Client: The target is a polysaccharide biosynthesis protein from Eubacteriales.

Target sequence: MEKLKICFTSSSGGHFNQLLILSEKYNEFEKFFITEKTNFSQQELKNEKKFMFNVINRKEKNFKKKFIRLSLSIFKILFKERPDLIISTGALITVPVCYIGKILGSKVIFIESFAKVNSPTLSGKLVIKIADEFIVQWKELEREYNNENKVKYGGTIY

Starting minibinder: MKKEIEELEDEYYELAYKLQKKIKKPGNDPHGHYWEFFILRFILKVYLKKYKKKLKKLIKKLQ

In silico complex, binder last:
Amino acid sequence: MEKLKICFTSSSGGHFNQLLILSEKYNEFEKFFITEKTNFSQQELKNEKKFMFNVINRKEKNFKKKFIRLSLSIFKILFKERPDLIISTGALITVPVCYIGKILGSKVIFIESFAKVNSPTLSGKLVIKIADEFIVQWKELEREYNNENKVKYGGTIY
Amino acid sequence: MKKEIEELEDEYYELAYKLQKKIKKPGNDPHGHYWEFFILRFILKVYLKKYKKKLKKLIKKLQ
Repeated sequence: MEKLKICFTSSSGGHFNQLLILSEKYNEFEKFFITEKTNFSQQELKNEKKFMFNVINRKEKNFKKKFIRLSLSIFKILFKERPDLIISTGALITVPVCYIGKILGSKVIFIESFAKVNSPTLSGKLVIKIADEFIVQWKELEREYNNENKVKYGGTIY
Repeated sequence: MKKEIEELEDEYYELAYKLQKKIKKPGNDPHGHYWEFFILRFILKVYLKKYKKKLKKLIKKLQ
């Protein structure tokens, strides 16, 4: 059987730190990363297969055009790479990765932000609609995703 | 062809066994790291699905 291919995806900062910790547990699988380009992510992923994008701020001019261009690039990557599984630790950049990946046949696991103890993120609210597994790091947050049987308290990533 | 089916089964069970050995029961984790267990269990489901797809293709070739 072919190795299972996993796409690990996150925004920068704390989201990426958690992605790194998570990805180390699954080194026996074929993996690649879709994340934001920073000095830290470039260094940490130096020897990894990766696709990196400039950070996009929701409040900047031309956000809509930049987000559409990002989404088209993500489509091209996922169409070519065809990962079996997408694992996201959030945020904005991972929304198109999860949605496009689901459409193209990937399974989607989304892990809600460590930084949000008792309130859903926008990315979480959007991705839960199509996620195959949805993991929260705080018990209180499990209750905030009412009526979603797929939400699971998974403890913290550290 | 019969041998090919047996080889596919052996490959699947060997892989499933390796993954199951990595699964720790949630009740024994003092820090509540259940996310590792949930992800590994889901990975096993994905492998099962790929195995069934390969088996269907192999049976179709025998017809």

Consultant: Every structure and effect on binding here is a model's prediction, with nothing measured.

Client: I'm thinking about K22->R/H33->K for the binder. Worth it?

Consultant: Probably, yes. A gain in binding is predicted, making this the running best. At the end of the first helix, R22 keeps lysine's salt bridge to target E28 and hydrogen bond to the target K25 backbone. In the loop, K33 bonds to the backbone of target Y158, where histidine lay against that residue, but approaches the like-charged K25. These contacts don't clearly explain the gain.

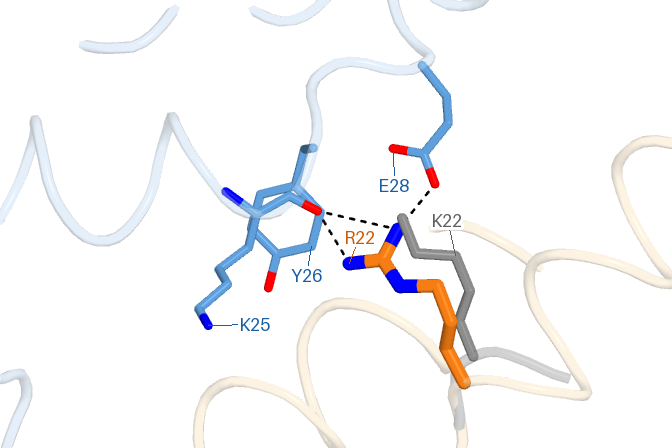
K22->R beside target K25, Y26 and E28, with the old side chain gray, the new one orange and target residues blue. Here and below, any dashes link polar atoms that lie close in one sampled model; the text counts only contacts that most of the models share.

Client: K2->S/F38->I would impair recognition of the target. True?

Consultant: Not true; recognition is predicted to improve, and both replacements carry forward. Binder position 2 stays off the interface. In the second helix, F38 lay against target K152 and G154, whereas I38 meets K152 and I135, so a branched aliphatic chain may suit this strand surface. Binder R41 also loses an unfavorable approach to target K152.

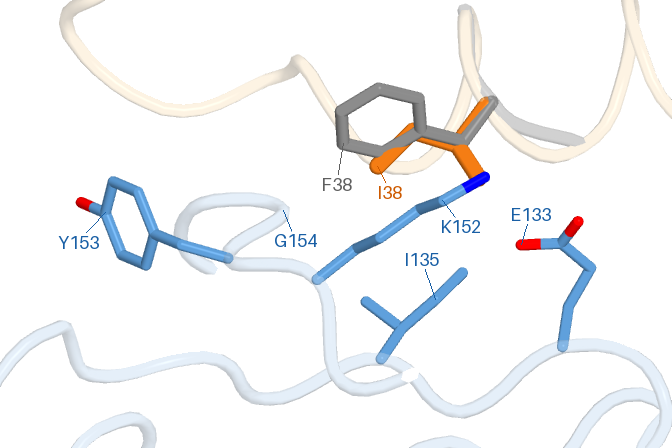
F38->I with target I135, K152 and G154.

Client: Your verdict on R22->Q/Y47->H: a help, a hindrance, or neither?

Consultant: A predicted hindrance, so the running best stands. Neutral glutamine loses arginine's salt bridge to target E28 and its bond to the K25 backbone. H47 still touches target M1 but, unlike the larger tyrosine, misses L4. Either loss could matter.

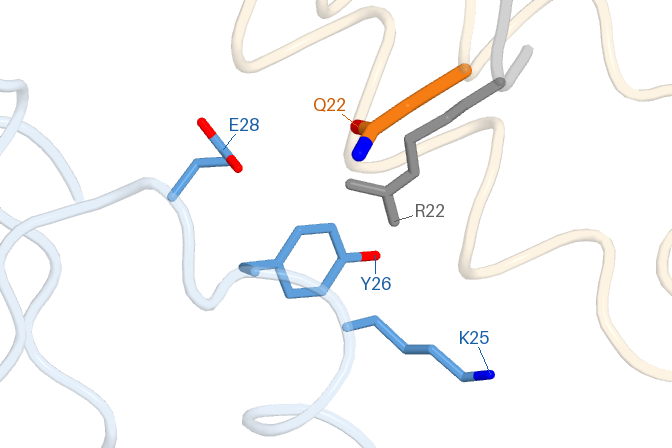
R22->Q near target K25, Y26 and E28.

Client: Tell me whether W35->I/V46->N improves affinity.

Consultant: No, predicted affinity drops sharply, and neither is kept. Binder W35 spans target L22, K25, G154 and I157 and hydrogen-bonds to the T156 backbone. Isoleucine shifts toward target I111 and I135, giving up L22, K25 and that bond, while binder Y34 loses its backbone bond to G154. Polar N46 only grazes target K107, where valine rested. I suspect the tryptophan matters more, though the two aren't separated.

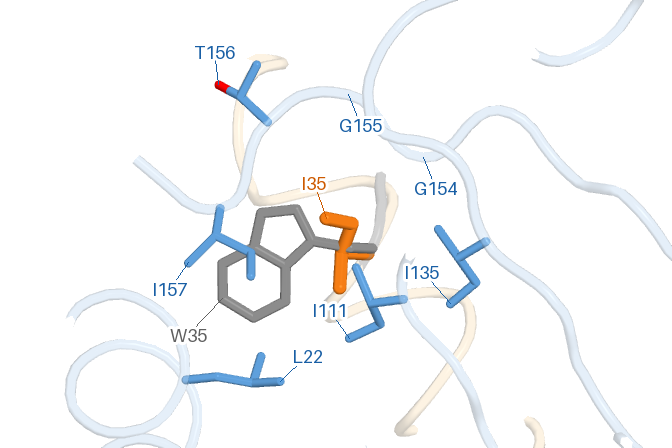
W35->I among target L22, I111, I135, G154, T156 and I157.

Client: Is L15->M/F42->K/K54->E worth trying?

Consultant: Probably, yes. Binding is predicted to rise, so this becomes the running best. M15 covers target F29 as leucine did. K42 retains target I109 and E133, a plausible partner for its charge, while giving up phenylalanine's contacts with L85, K107 and D132. E54 stays against target M1 and adds a bond to the E2 backbone, despite their like charges. Binder K50 also gains a salt bridge to target E2, so the benefit could come from several places.

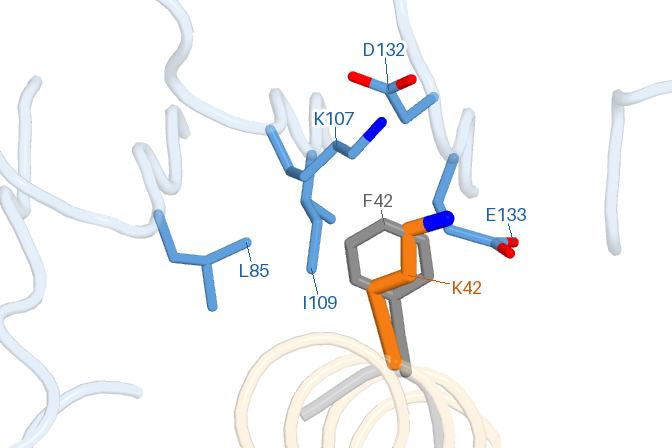
F42->K with target L85, K107, I109, D132 and E133.

Client: L19->I/Y51->F/E54->R would impair recognition. True?

Consultant: True, the model expects poorer recognition, and the running best stays. I19 still meets target F29. But F51, lacking tyrosine's hydroxyl, leaves target M1, and R54 merely brushes target E2 despite its complementary charge. Binder L8, E11 and K50 also lose interactions with M1, suggesting a looser hold on the target's N-terminus.

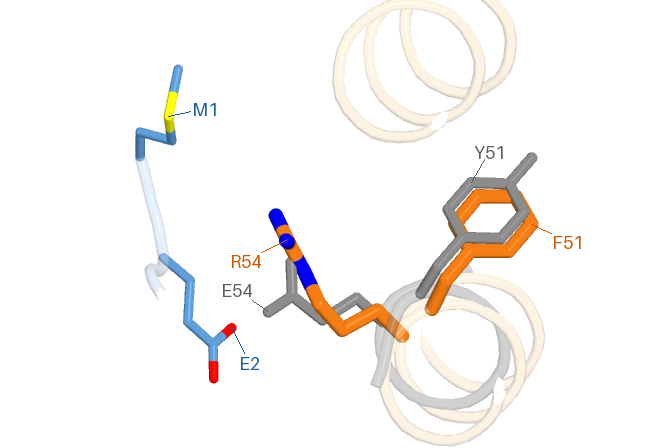
E54->R and Y51->F near target M1 and E2.

Client: Does I38->V/K42->Q help, hinder, or neither?

Consultant: It hinders badly in the prediction and is set aside. V38 keeps target I135 and K152 and adds E133; Q42 keeps I109 and E133 and hydrogen-bonds to the latter. Those contacts hardly explain so large a fall. Losing the positive charge beside E133 may contribute, as may binder I39 slipping off target I135.

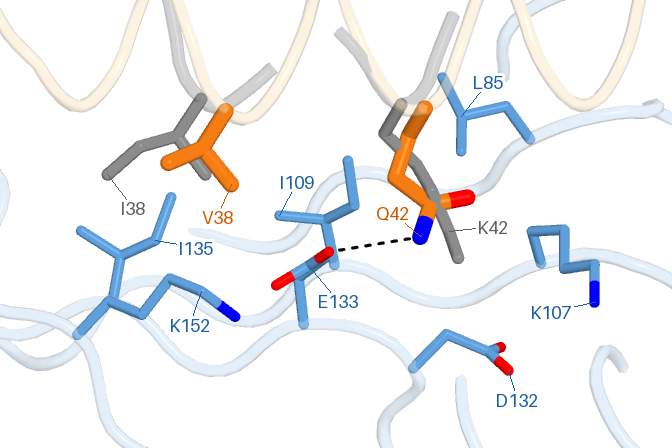
K42->Q and I38->V with target I109, E133, I135 and K152.

Client: Does E11->L/Y34->T raise affinity?

Consultant: No, computed affinity drops, so the running best holds. Leucine's side chain cannot make E11's hydrogen bond to the target M1 backbone. At the start of the second helix, Y34 lay along target Y153 and G154, pairing backbone to backbone with G154; threonine keeps only a touch on G154. Both ends of the interface thus lose a hydrogen bond.

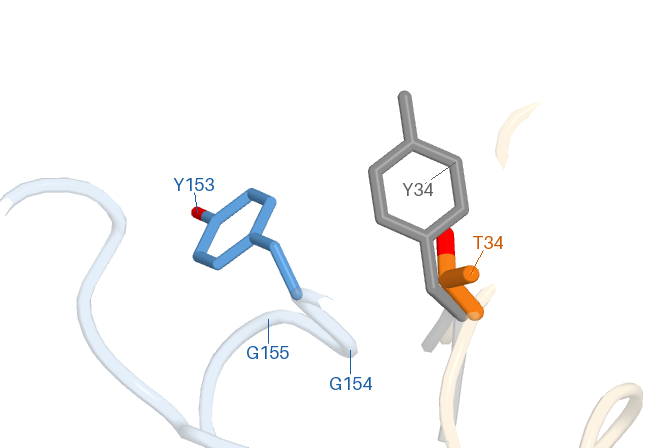
Y34->T beside target Y153, G154 and G155.

Client: I'm considering K18->Q/Y34->W/E36->I/K50->E. Worth it?

Consultant: Probably not; binding is predicted to fall steeply, and none is retained. Binder position 18 makes no lasting contact either way, while W34 and I36 preserve their predecessors' contacts. The likeliest culprit is position 50: lysine formed salt bridges with target E2 and D84, whereas glutamate loses them and puts negative charge beside D84. Binder E54 also lets go of the target's N-terminus.

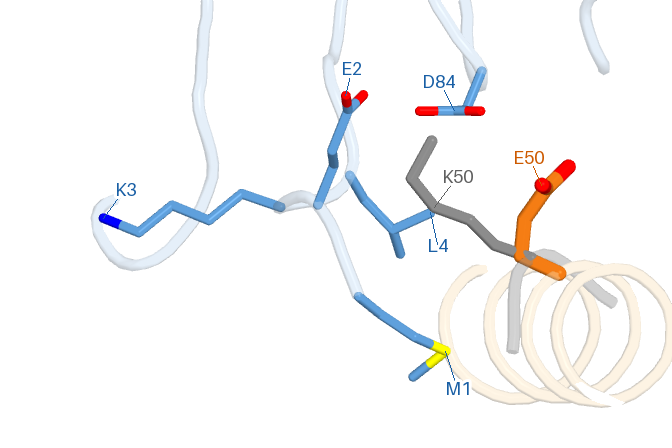
K50->E near target M1, E2, L4 and D84.

Client: L8->W/L19->I would impair recognition. True?

Consultant: True, and severely in the model, so the running best is unchanged. W8 still touches target M1 and I19 still touches target F29, yet binder E11, Y47 and K50 all lose interactions with M1. The bulky tryptophan may displace that methionine, but I19 has already appeared in another weaker design and can't be cleared.

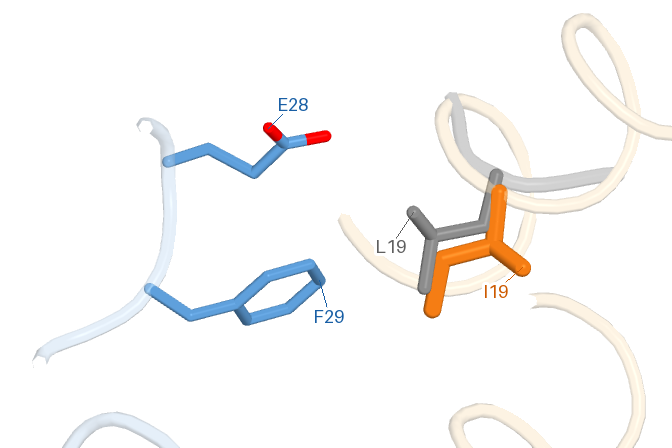
L19->I beside target E28 and F29.

Client: Your verdict on Y51->S/E54->D?

Consultant: A hindrance, by prediction, and neither is adopted. Both side chains get shorter: serine loses tyrosine's contact with target M1, and aspartate loses M1 and the bond to the target E2 backbone. Since D54 keeps the negative charge, charge alone seems insufficient here.

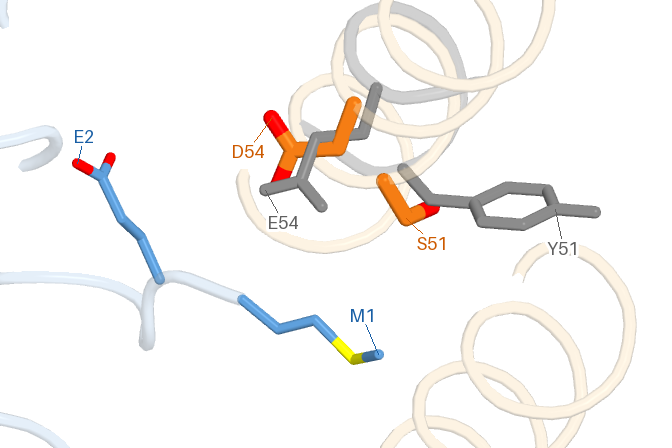
E54->D and Y51->S near target M1 and E2.

Client: Would W35->S/E36->L/I39->W improve affinity?

Consultant: No, predicted affinity plunges, and the running best remains. The model cannot place this binder reliably, so its new contacts are unknown. Previously, W35 and I39 shared target L22 and I135, I39 also met Y26 and I109, and E36 lay against K25. Removing one large ring and inserting another a helical turn away plausibly spoils that fit.

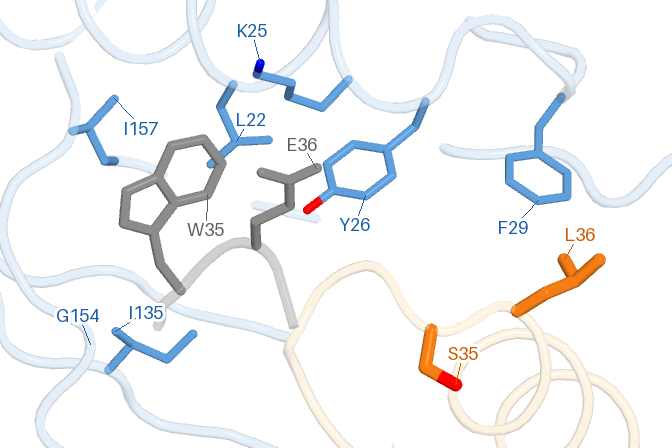
E36->L and W35->S, laid onto the earlier design's pose, with target L22, K25, Y26, I135 and I157.

Client: What about L19->K/Y34->R/I39->F/I43->V? Worth it?

Consultant: Probably not; a large loss is predicted, and all are discarded. Here too the binder's placement is uncertain. Binder L19 had covered target F29, Y34 had followed Y153 and G154, and I39 and I43 had covered a hydrophobic patch including Y26, L85 and I109. Adding charges while reshaping that surface may be too disruptive, though no single replacement can be blamed.

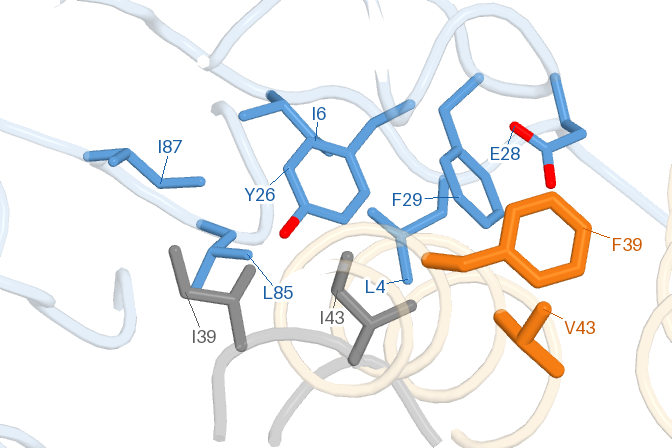
I39->F and I43->V, laid onto the earlier design's pose, with target Y26, F29, L85 and I87.

Client: E11->D/Q20->R/H31->S/K49->R would impair recognition. True?

Consultant: Not true; modelled recognition improves, giving a new running best. D11 preserves the bond to the target M1 backbone, and position 20 stays off the interface. S31 makes a backbone hydrogen bond with target Y158, which histidine only skimmed. R49 remains near the like-charged target K107, but now rests against it and bonds to the G105 backbone. The added hydrogen bonds may account for the gain.

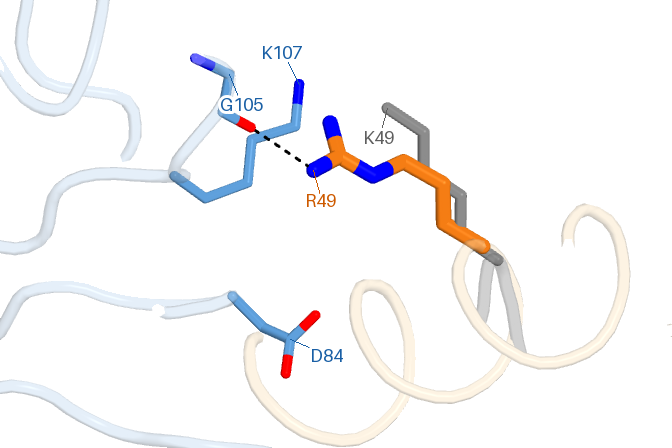
K49->R with target D84, G105 and K107.

Client: Is R22->E/K42->R/E54->M a help, a hindrance, or neither?

Consultant: A major predicted hindrance, so the running best stays. E22 loses arginine's links to target K25 and E28, and M54 keeps target M1 but loses E2. R42 actually gains a salt bridge to target E133 and a bond to the D132 backbone. Those gains apparently can't offset the losses, and both designs that remove R22 are consistent with a need for positive charge there.

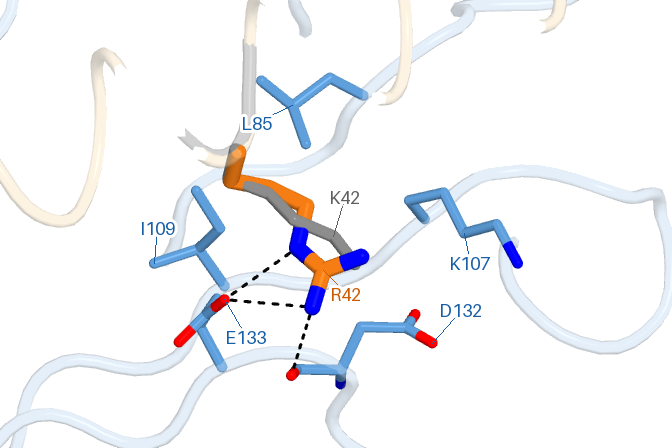
K42->R with target I109, D132 and E133.

Client: Tell me whether P26->A/K53->R improves affinity.

Consultant: Yes, predicted affinity improves, and this is now the running best. Neither binder position touches the target steadily, before or after, so direct contacts don't explain it. Alanine may suit the end of the first helix better than proline. Binder K33 also moves away from the like-charged target K25, although binder E36 loses its contacts with K25 and Y26.

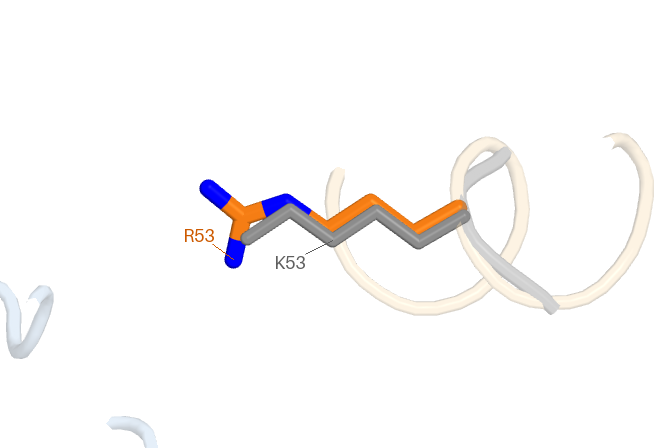
K53->R, with no target residue close enough to be drawn.

Client: Would S31->R/E54->N be worth it?

Consultant: Probably not; binding is predicted to fall, and both are dropped. Position 31 only skims target Y158, as serine or arginine. N54 removes the like-charge pairing with target E2 but has little of glutamate's contact with M1. Binder K33 also returns near target K25. Either effect could contribute.

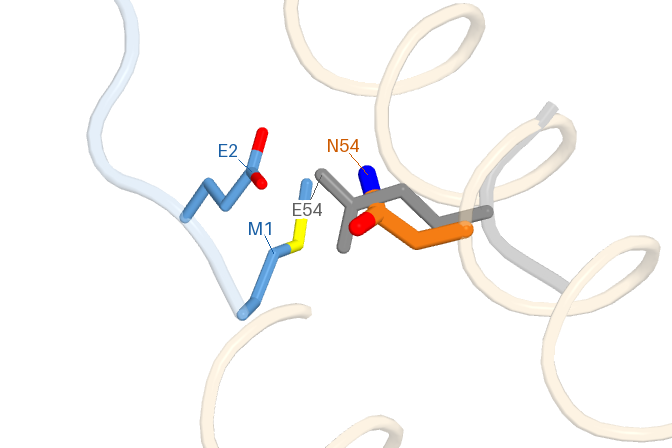
E54->N near target M1 and E2.

Client: L8->M/L19->K/I39->L/L40->K would impair recognition. True?

Consultant: True, predicted recognition suffers greatly, and the running best stands. The binder shifts on the target. L39 keeps isoleucine's partners, but M8 leaves target M1, K40 leaves Y26, and K19 abandons F29 for V117, W138 and a salt bridge to E140. Putting charges where leucines covered aromatic rings probably unsettles the original fit.

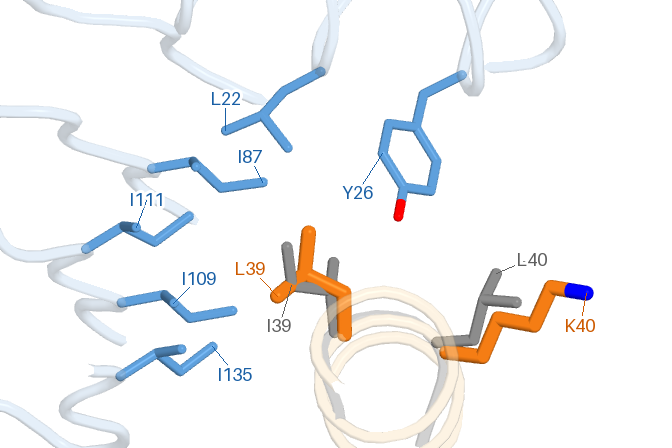
I39->L and L40->K with target Y26, I109 and I135.

Client: Which design is best overall, and what does this target want?

Consultant: The one completed by P26->A/K53->R, with a confidently modelled interface and far better predicted binding than the start.

Final sequence: MSKEIEELEDDYYEMAYKLRKRIKKAGNDPSGKYWEFIILRKILKVYLRKYKRELKKLIKKLQ

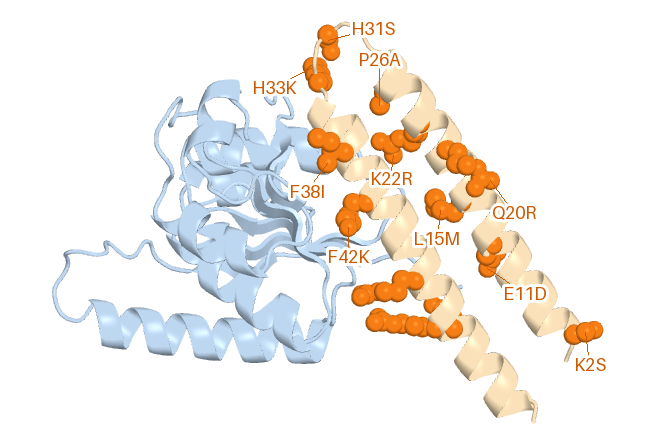
The final complex, target pale blue and binder pale orange, with side chains that differ from the start as orange spheres.

Consultant: The predictions favor a hydrophobic center on the binder's second helix: W35 reaching target L22 and I157, and aliphatic I38, I39, L40 and I43 covering Y26, L85, I109 and I135. Binder Y34 and W35 pair with the target's G154 backbone, while M15 and L19 cover target F29.

Around that center, they favor positive side chains, with binder R22 facing target E28, K42 facing E133 and K50 facing D84, plus R49 bonding to the target G105 backbone. Target M1 is best surrounded by binder L8, Y47, Y51 and E54, with an acidic residue at 11 bonding to its backbone.

They disfavor shrinking binder W35, aromatics at 8 or 39, lysine at 19 or 40, and losing the positive charge at 22, 42 or 50. Every design that replaces Y51 or E54 also fares worse. Because replacements always come in groups, each of these preferences remains an inference.